The target is a histidine phosphatase family protein from an unclassified Amycolatopsis.

Target sequence: MDQTRLLLVLRHAKSAWPEGVDDHERPLGPRGLKDAPKAGRWLREHGYLPERVRCSTARRARETWQLVSGEFEQQPPVEYDDELYGGDYLDIARRTPDDVTRLALVGHEPSVSEVTFQLAGRTAIDAFPTGAVAVFEVAESWARLDRAQLTAFFRPRDLPGN

Starting minibinder sequence: MTLAEAIADFRESFERIYGPGRTASERSAYRELFYFKRYVRRQYGATQRDLDRIEDEVEEILAAR

This is the structural model for those sequences.
């Protein structure tokens, strides 16, 4: 049975700048705390619910995913992985078992833009702002992933207010 | 030119084009930001902290319009 696979790529929401905090441990700021639930609601409302999540270990990414998934009725398994702090997201996606049909990667710029350009071309987006989500339709196996159609792109500014 | 000088020059130019009272598109602004971040990473070895700070300053400029 062929199933359409989805790849979701989330950039962490906006972080704060507390004095004396290492970059890896920077928390979300007030805007990020407001924006991350918007991404969660958007994913829920469109049925973009991942069954497997790989999330950066950076605090701002972990907090983002917790707020996003807090909008879901059921919480998918999440693996926190240092590789998403600056790694090659296409390579990470390619290592996903083929029985996974909806994968989310939660991470950082520039990696989120790079994987978007690799999958859908350099004109697919102009920017990947904090709290944004790219949705790709993956037509074949993860191991052979090379190109994918960008079928949706959410930005927190697309949902006004709270 | 230093990283700090490059950032200061970029911020001043960015505010001139996209700041309060300007109508240039946010899509264009984010495109400029993306290329500048890649440039400073390659040319100056800008850290993830540097890149995030540059983006925050740009977003403050956009929010003020």
């Amino acid at each position: 049975m062929d199933q359409t696979r989805l790849l979701l790529v989330l950039r962490h929401a906006k972080s704060a700048w507390p004095e004396g905090v290492d970059d890896h441990e920077r928390p979300l700021g007030p805007r990020g705390l407001k924006d991350a639930p918007k991404a969660g609601r958007w994913l829920r409302e469109h049925g973009y619910l991942p069954e497997r999540v790989r999330c950066s270990t950076a605090r701002r990414a972990r907090e983002t995913w917790q707020l996003v998934s807090g909008e879901f009725e059921q919480q998918p398994p999440v693996e926190y992985d240092d590789e998403l702090y600056g790694g090659d997201y296409l390579d990470i996606a390619r290592r996903t078992p083929d029985d996974v049909t909806r994968l989310a990667l939660v991470g950082h710029e520039p990696s989120v833009s790079e994987v978007t350009f690799q999958l859908a071309g350099r004109t697919a987006i102009d920017a990947f702002p904090t709290g944004a989500v790219a949705v790709f339709e993956v037509a074949e196996s993860w191991a052979r992933l090379d190109r994918a159609q960008l079928t949706a792109f959410f930005r927190p500014r697309d949902l006004p207010g709270n | 030119m230093t990283l700090a000088e490059a950032i200061a020059d970029f911020r001043e130019s960015f505010e001139r084009i996209y700041g309060p009272g300007r109508t240039a598109s946010e899509r264009s602004a984010y495109r400029e930001l993306f290329y500048f971040k890649r440039y400073v990473r390659r040319q100056y070895g800008a850290t993830q902290r540097d890149l995030d700070r540059i983006e925050d300053e740009v977003e403050e400029i956009l929010a003020a319009r």

All structures, and all gains, losses and neutral effects described here, are computed rather than measured.

## Mutant 1: Y30R

Carrying Y30R, the complex is predicted to be about as stable as with the starting design, which serves as the initial baseline. In binder helix 2, Tyr30 rests against target Ala127 and hydrogen-bonds to target Arg157. Arginine keeps only the Ala127 contact, and binder Glu26 loses its salt bridge to Arg157, apparently at little cost. The substitution is not kept.

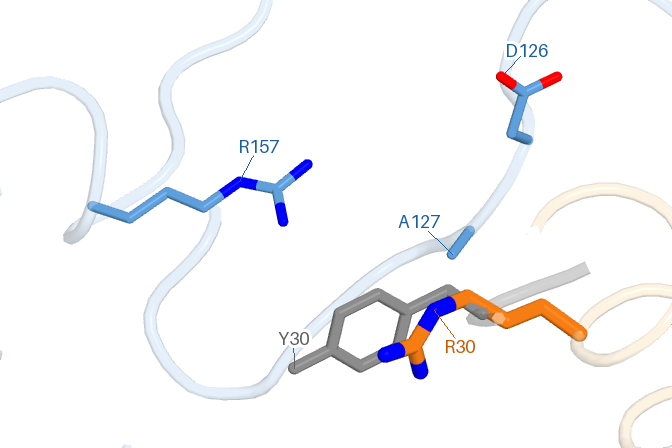
Y30R near target Asp126, Ala127 and Arg157, with the old side chain in gray, the new one in orange and target residues in blue. In every panel, a dashed line is a polar contact in that particular model; the text goes by what most predictions agree on, which may be fewer bonds.

## Mutant 2: Y30A

The sequence containing Y30A is predicted to bind with essentially unchanged tightness. Alanine only grazes target Asp126 and Ala127, and the links to target Arg157 again disappear. Neither the aromatic ring nor those links seem essential. The baseline retains Tyr30.

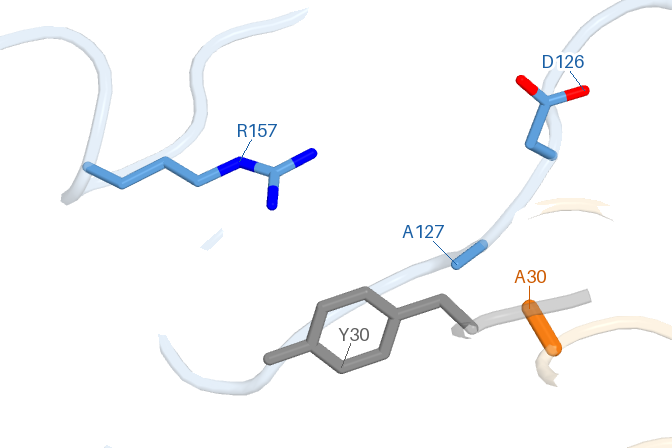
Y30A beside target Asp126, Ala127 and Arg157.

## Mutant 3: R38Y

Computationally, the binder carrying R38Y binds comparably to the baseline. Binder Arg38, in helix 2, pairs with target Glu114 but lies near the positive target Arg122. Tyrosine makes no lasting contact, so the lost attraction and relieved repulsion may offset each other. Arg38 stays.

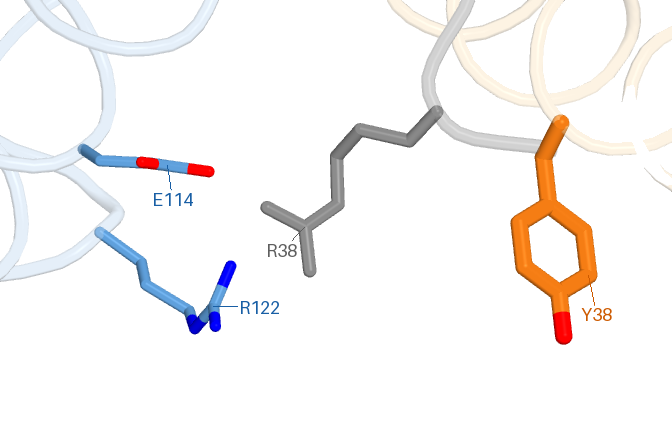
R38Y with target Glu114 and Arg122.

## Mutant 4: Y35E

With Y35E, the modelled complex appears more stable than the baseline. Tyr35 in binder helix 2 has no persistent partner, whereas glutamate forms a salt bridge with target Arg122. Binder Phe34 also gains packing against target Pro110 and Glu114, suggesting that the charge pair helps seat the helix. Y35E is carried forward.

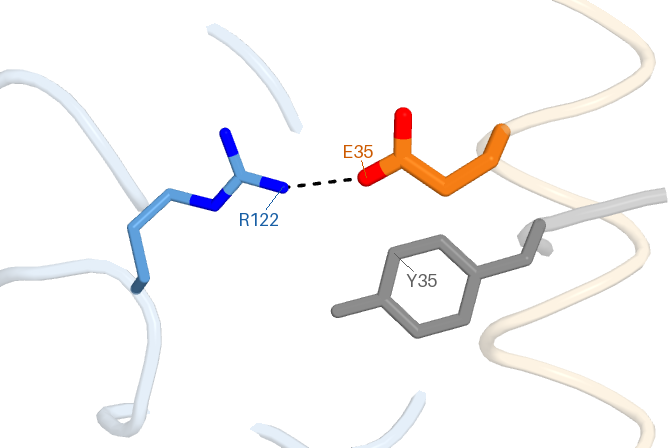
Y35E and target Arg122.

## Mutant 5: R27A

The sequence containing R27A is predicted to bind more tightly than the baseline. In binder helix 2, Arg27 lies against target Asp126 and forms a salt bridge with it; alanine preserves only the packing. The contacts do not explain the gain, although a short side chain may be easier to accommodate. R27A joins the baseline.

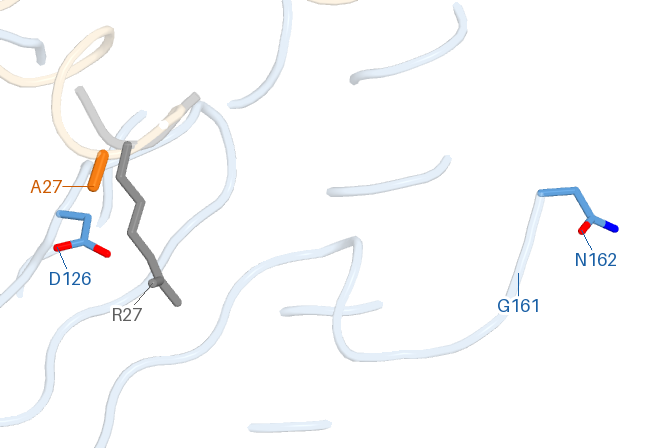
R27A near target Asp126, Gly161 and Asn162.

## Mutant 6: R38K

Computed binding with R38K is comparable to the baseline. Lysine maintains the salt bridge to target Glu114 without arginine's close approach to target Arg122. Either positive side chain appears to serve, and the binder keeps Arg38.

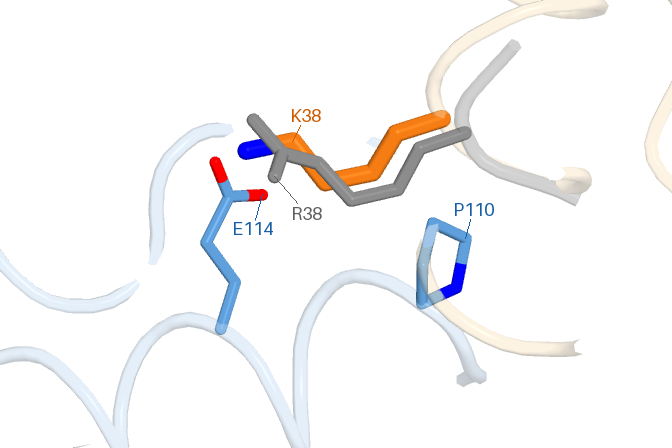
R38K beside target Pro110 and Glu114.

## Mutant 7: L51F

Carrying L51F, the complex is predicted to be far more stable than the baseline. Leu51 in binder helix 3 scarcely reaches target Glu109 and Pro110, while phenylalanine settles against Pro110. Binder Arg41 gains a salt bridge to target Glu114, and binder Gln48 gains packing against target His108. Aromatic faces suit proline rings, and the larger side chain plausibly fills space that leucine leaves open. L51F is carried forward.

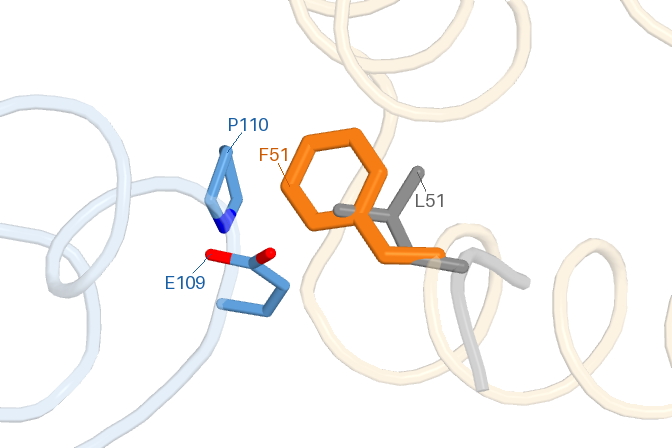
L51F with target Glu109 and Pro110.

## Mutant 8: R49V

The sequence containing R49V is predicted to bind much more loosely than the baseline. Arg49 in binder helix 3 lies along target Trp17 and Asp23, close to the like charge of target Arg26. Valine keeps the packing partners and removes that repulsion, so the contacts leave the loss unexplained. Arginine's length, or its charge near Asp23, may matter. Arg49 stays.

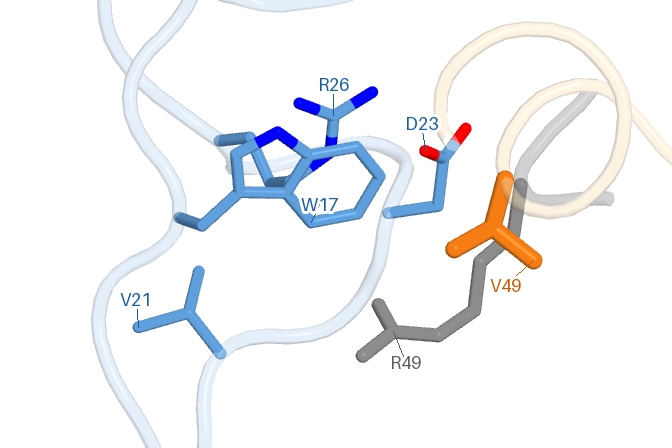
R49V among target Trp17, Val21, Asp23 and Arg26.

## Mutant 9: R38Q

Computationally, the binder carrying R38Q binds far less favorably than the baseline. Glutamine contacts target Pro110 and replaces the salt bridge to target Glu114 with a hydrogen bond. Positive charge may matter in this baseline, but uncharged tyrosine is tolerated in the starting design, so any such need probably depends on the surrounding sequence. The binder retains Arg38.

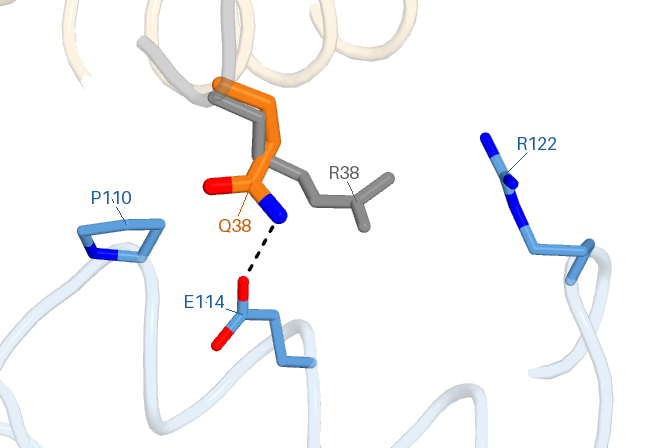
R38Q near target Pro110, Glu114 and Arg122.

## Mutant 10: Q48D

With Q48D, the predicted complex is far less stable than the baseline. Gln48 in binder helix 3 nestles against target Tyr85 and His108 and hydrogen-bonds to the backbone of target Glu109. The mutant cannot be placed reliably on the target, leaving its contacts unknown. Aspartate is shorter and lacks an amide donor, which may contribute. Gln48 is retained.

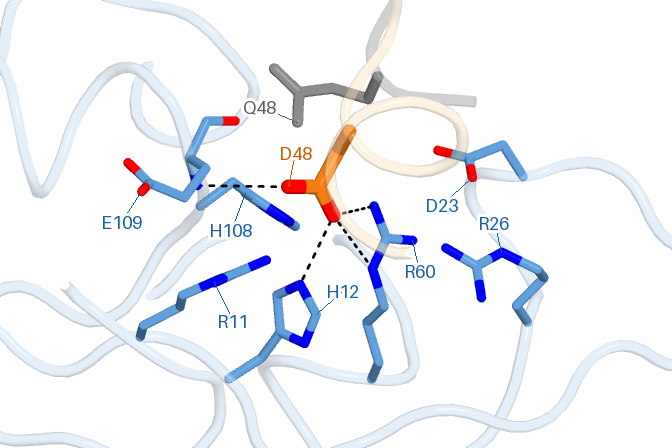
Q48D with target residues including Arg11, His12, His108 and Glu109.

## Mutant 11: E26W

The sequence containing E26W is expected to bind about as tightly as the baseline. Glu26 in binder helix 2 only brushes target Arg157 here. Tryptophan leans on target Pro160, and binder Glu59 gains a salt bridge to target Arg31. These additions bring no evident benefit, and the substitution is set aside.

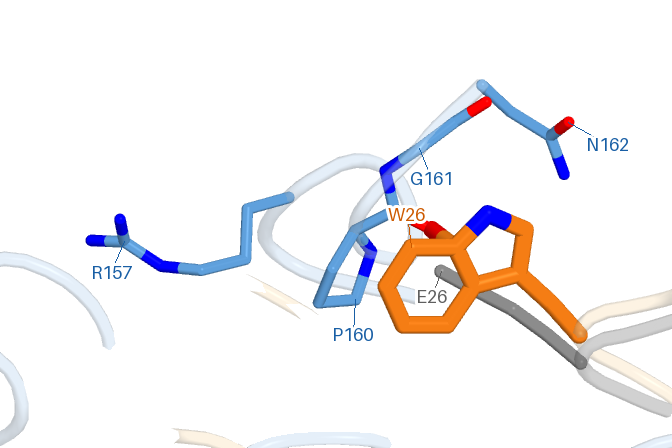
E26W near target Arg157, Pro160, Gly161 and Asn162.

## Mutant 12: F34I

The binder carrying F34I is computed to bind comparably to the baseline. Phe34 in binder helix 2 covers target Pro110, Ser113, Glu114 and Phe117. Isoleucine keeps all but Glu114, suggesting that this patch accepts aliphatic as well as aromatic bulk. Phe34 stays.

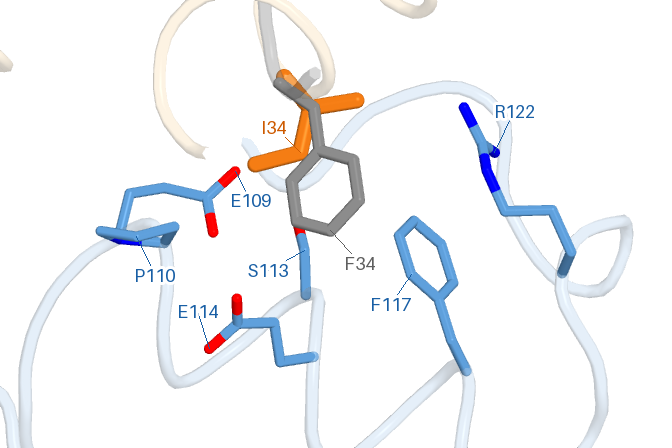
F34I with target residues including Pro110, Ser113, Glu114 and Phe117.

## Mutant 13: D56H

Carrying D56H, the modelled complex appears much less stable than the baseline. Asp56 in binder helix 3 forms a salt bridge with target Lys14 and a hydrogen bond with target Trp17. Histidine sustains no contact, so the loss probably reflects removal of a carboxylate that serves both partners. Asp56 is retained.

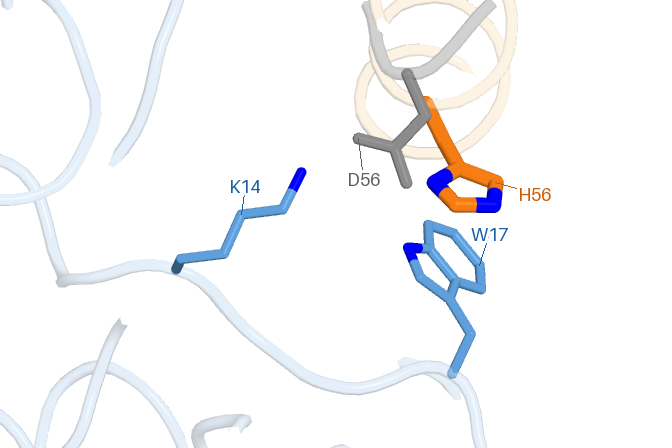
D56H beside target Lys14 and Trp17.

## Mutant 14: A27S

The sequence containing A27S shows little change in predicted affinity from the baseline. Serine preserves the packing against target Asp126 and adds a hydrogen bond to it. Together with R27A, this suggests that small size matters more here than polar bonding. The binder keeps Ala27.

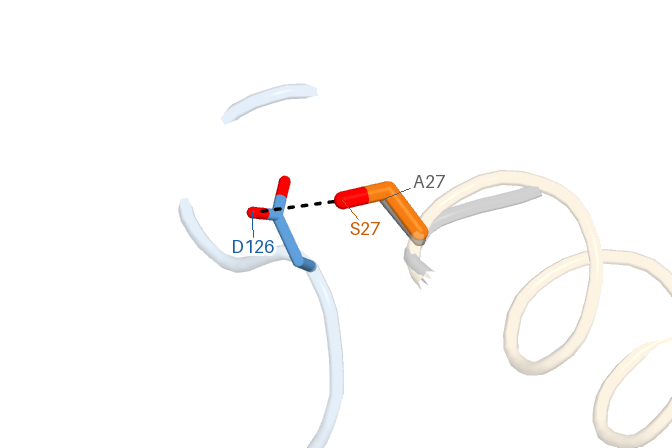
A27S and target Asp126.

## Mutant 15: R31D

Computationally, the binder carrying R31D compares very unfavorably with the baseline. Binder Arg31, in helix 2, hydrogen-bonds to the backbone of target Arg122 despite their like charges. Aspartate instead forms a salt bridge with that residue.

Other contacts shift too. Binder Phe34 meets target Arg122, while binder Arg38 moves away from it and stops packing against target Glu114. Binder Lys37 leaves target Arg11 to pair with target Glu109, which now lies near the like-charged binder Glu55. This rearrangement and the lost backbone bond may outweigh the new charge pairs. The substitution is not kept.

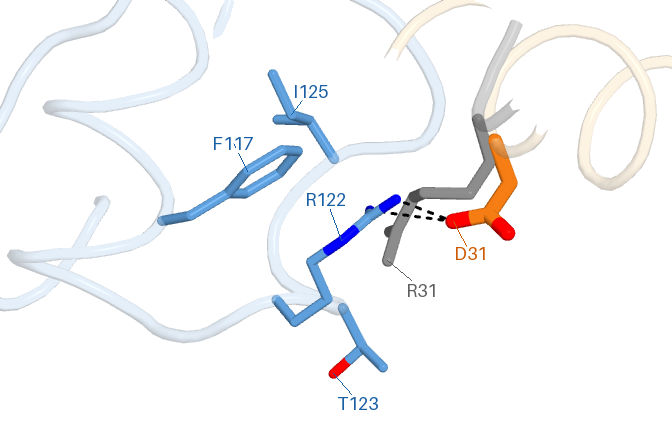
R31D near target Phe117, Arg122, Thr123 and Ile125.

## Mutant 16: Q48L

With Q48L, the complex is predicted to be far less stable than the baseline. Leucine fits against target Tyr85, Gly86 and His108 but cannot hydrogen-bond to the target Glu109 backbone. Binder Phe34 loses target Pro110, and binder Arg38 loses target Glu114. New salt bridges from binder Lys37 and Asp52 to target Glu109 and Arg11, respectively, appear not to compensate. As with Q48D, the amide seems important, and binder Gln48 stays.

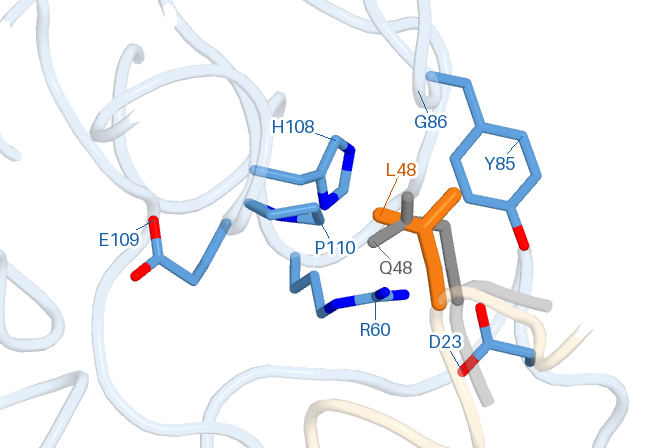
Q48L among target residues including Tyr85, Gly86, His108 and Glu109.

## Mutant 17: E35Q

The sequence containing E35Q is predicted to bind more loosely than the baseline. Glutamine resembles glutamate in size but loses the salt bridge to target Arg122 and, like the original tyrosine, finds no stable partner. Charge is therefore the likely contribution of binder Glu35, which is retained.

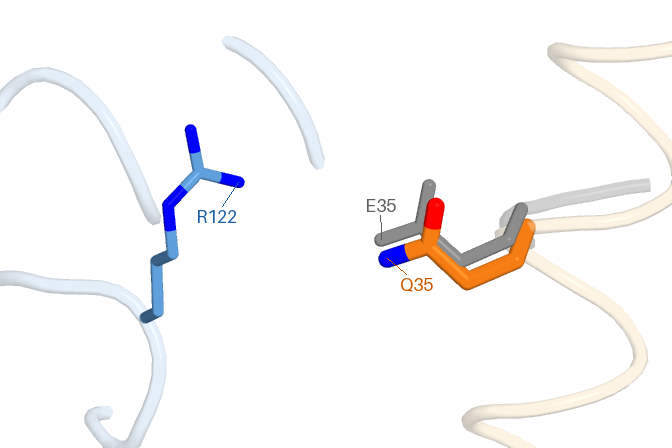
E35Q and target Arg122.

## Overall design and interface preferences

The best design combines Y35E, R27A and L51F. It is predicted to bind far more favorably than the starting design, and its interface is modelled with confidence.

Final sequence: MTLAEAIADFRESFERIYGPGRTASEASAYRELFEFKRYVRRQYGATQRDFDRIEDEVEEILAAR

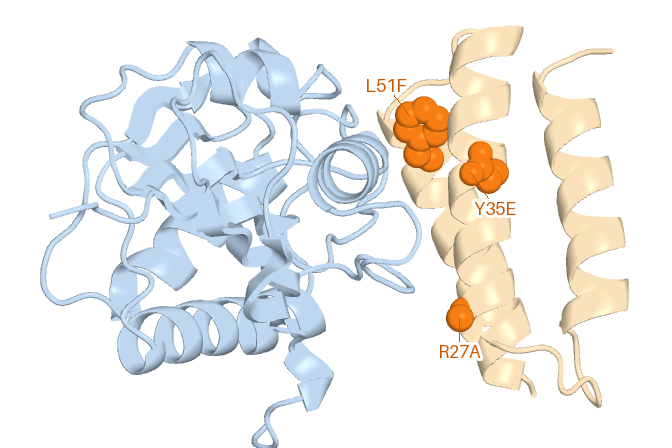
The final complex, with the target in pale blue, the binder in pale orange and side chains that differ from the start as orange spheres.

On binder helix 3, the predictions favor an aromatic ring at position 51 against target Pro110, glutamine at 48 for the target Glu109 backbone, arginine at 49 along target Trp17 and Asp23, and aspartate at 56 for target Lys14 and Trp17. Binder Asp52, Glu55 and Glu59 also pair with basic target residues, although their contributions are untested.

On binder helix 2, they favor a negative charge at 35 facing target Arg122, arginine at 31 for that residue's backbone and, in the final context, a positive charge at 38 for target Glu114. Position 27 suits a small side chain, position 34 accepts either hydrophobic residue examined, and positions 26 and 30 appear permissive.

The predictions argue against replacing the amide at binder position 48, neutralizing 35 or 56, or placing valine at 49 or glutamine at 38. They also caution against reversing the charge at binder position 31 merely because a like charge lies nearby: a new salt bridge can accompany much weaker predicted binding.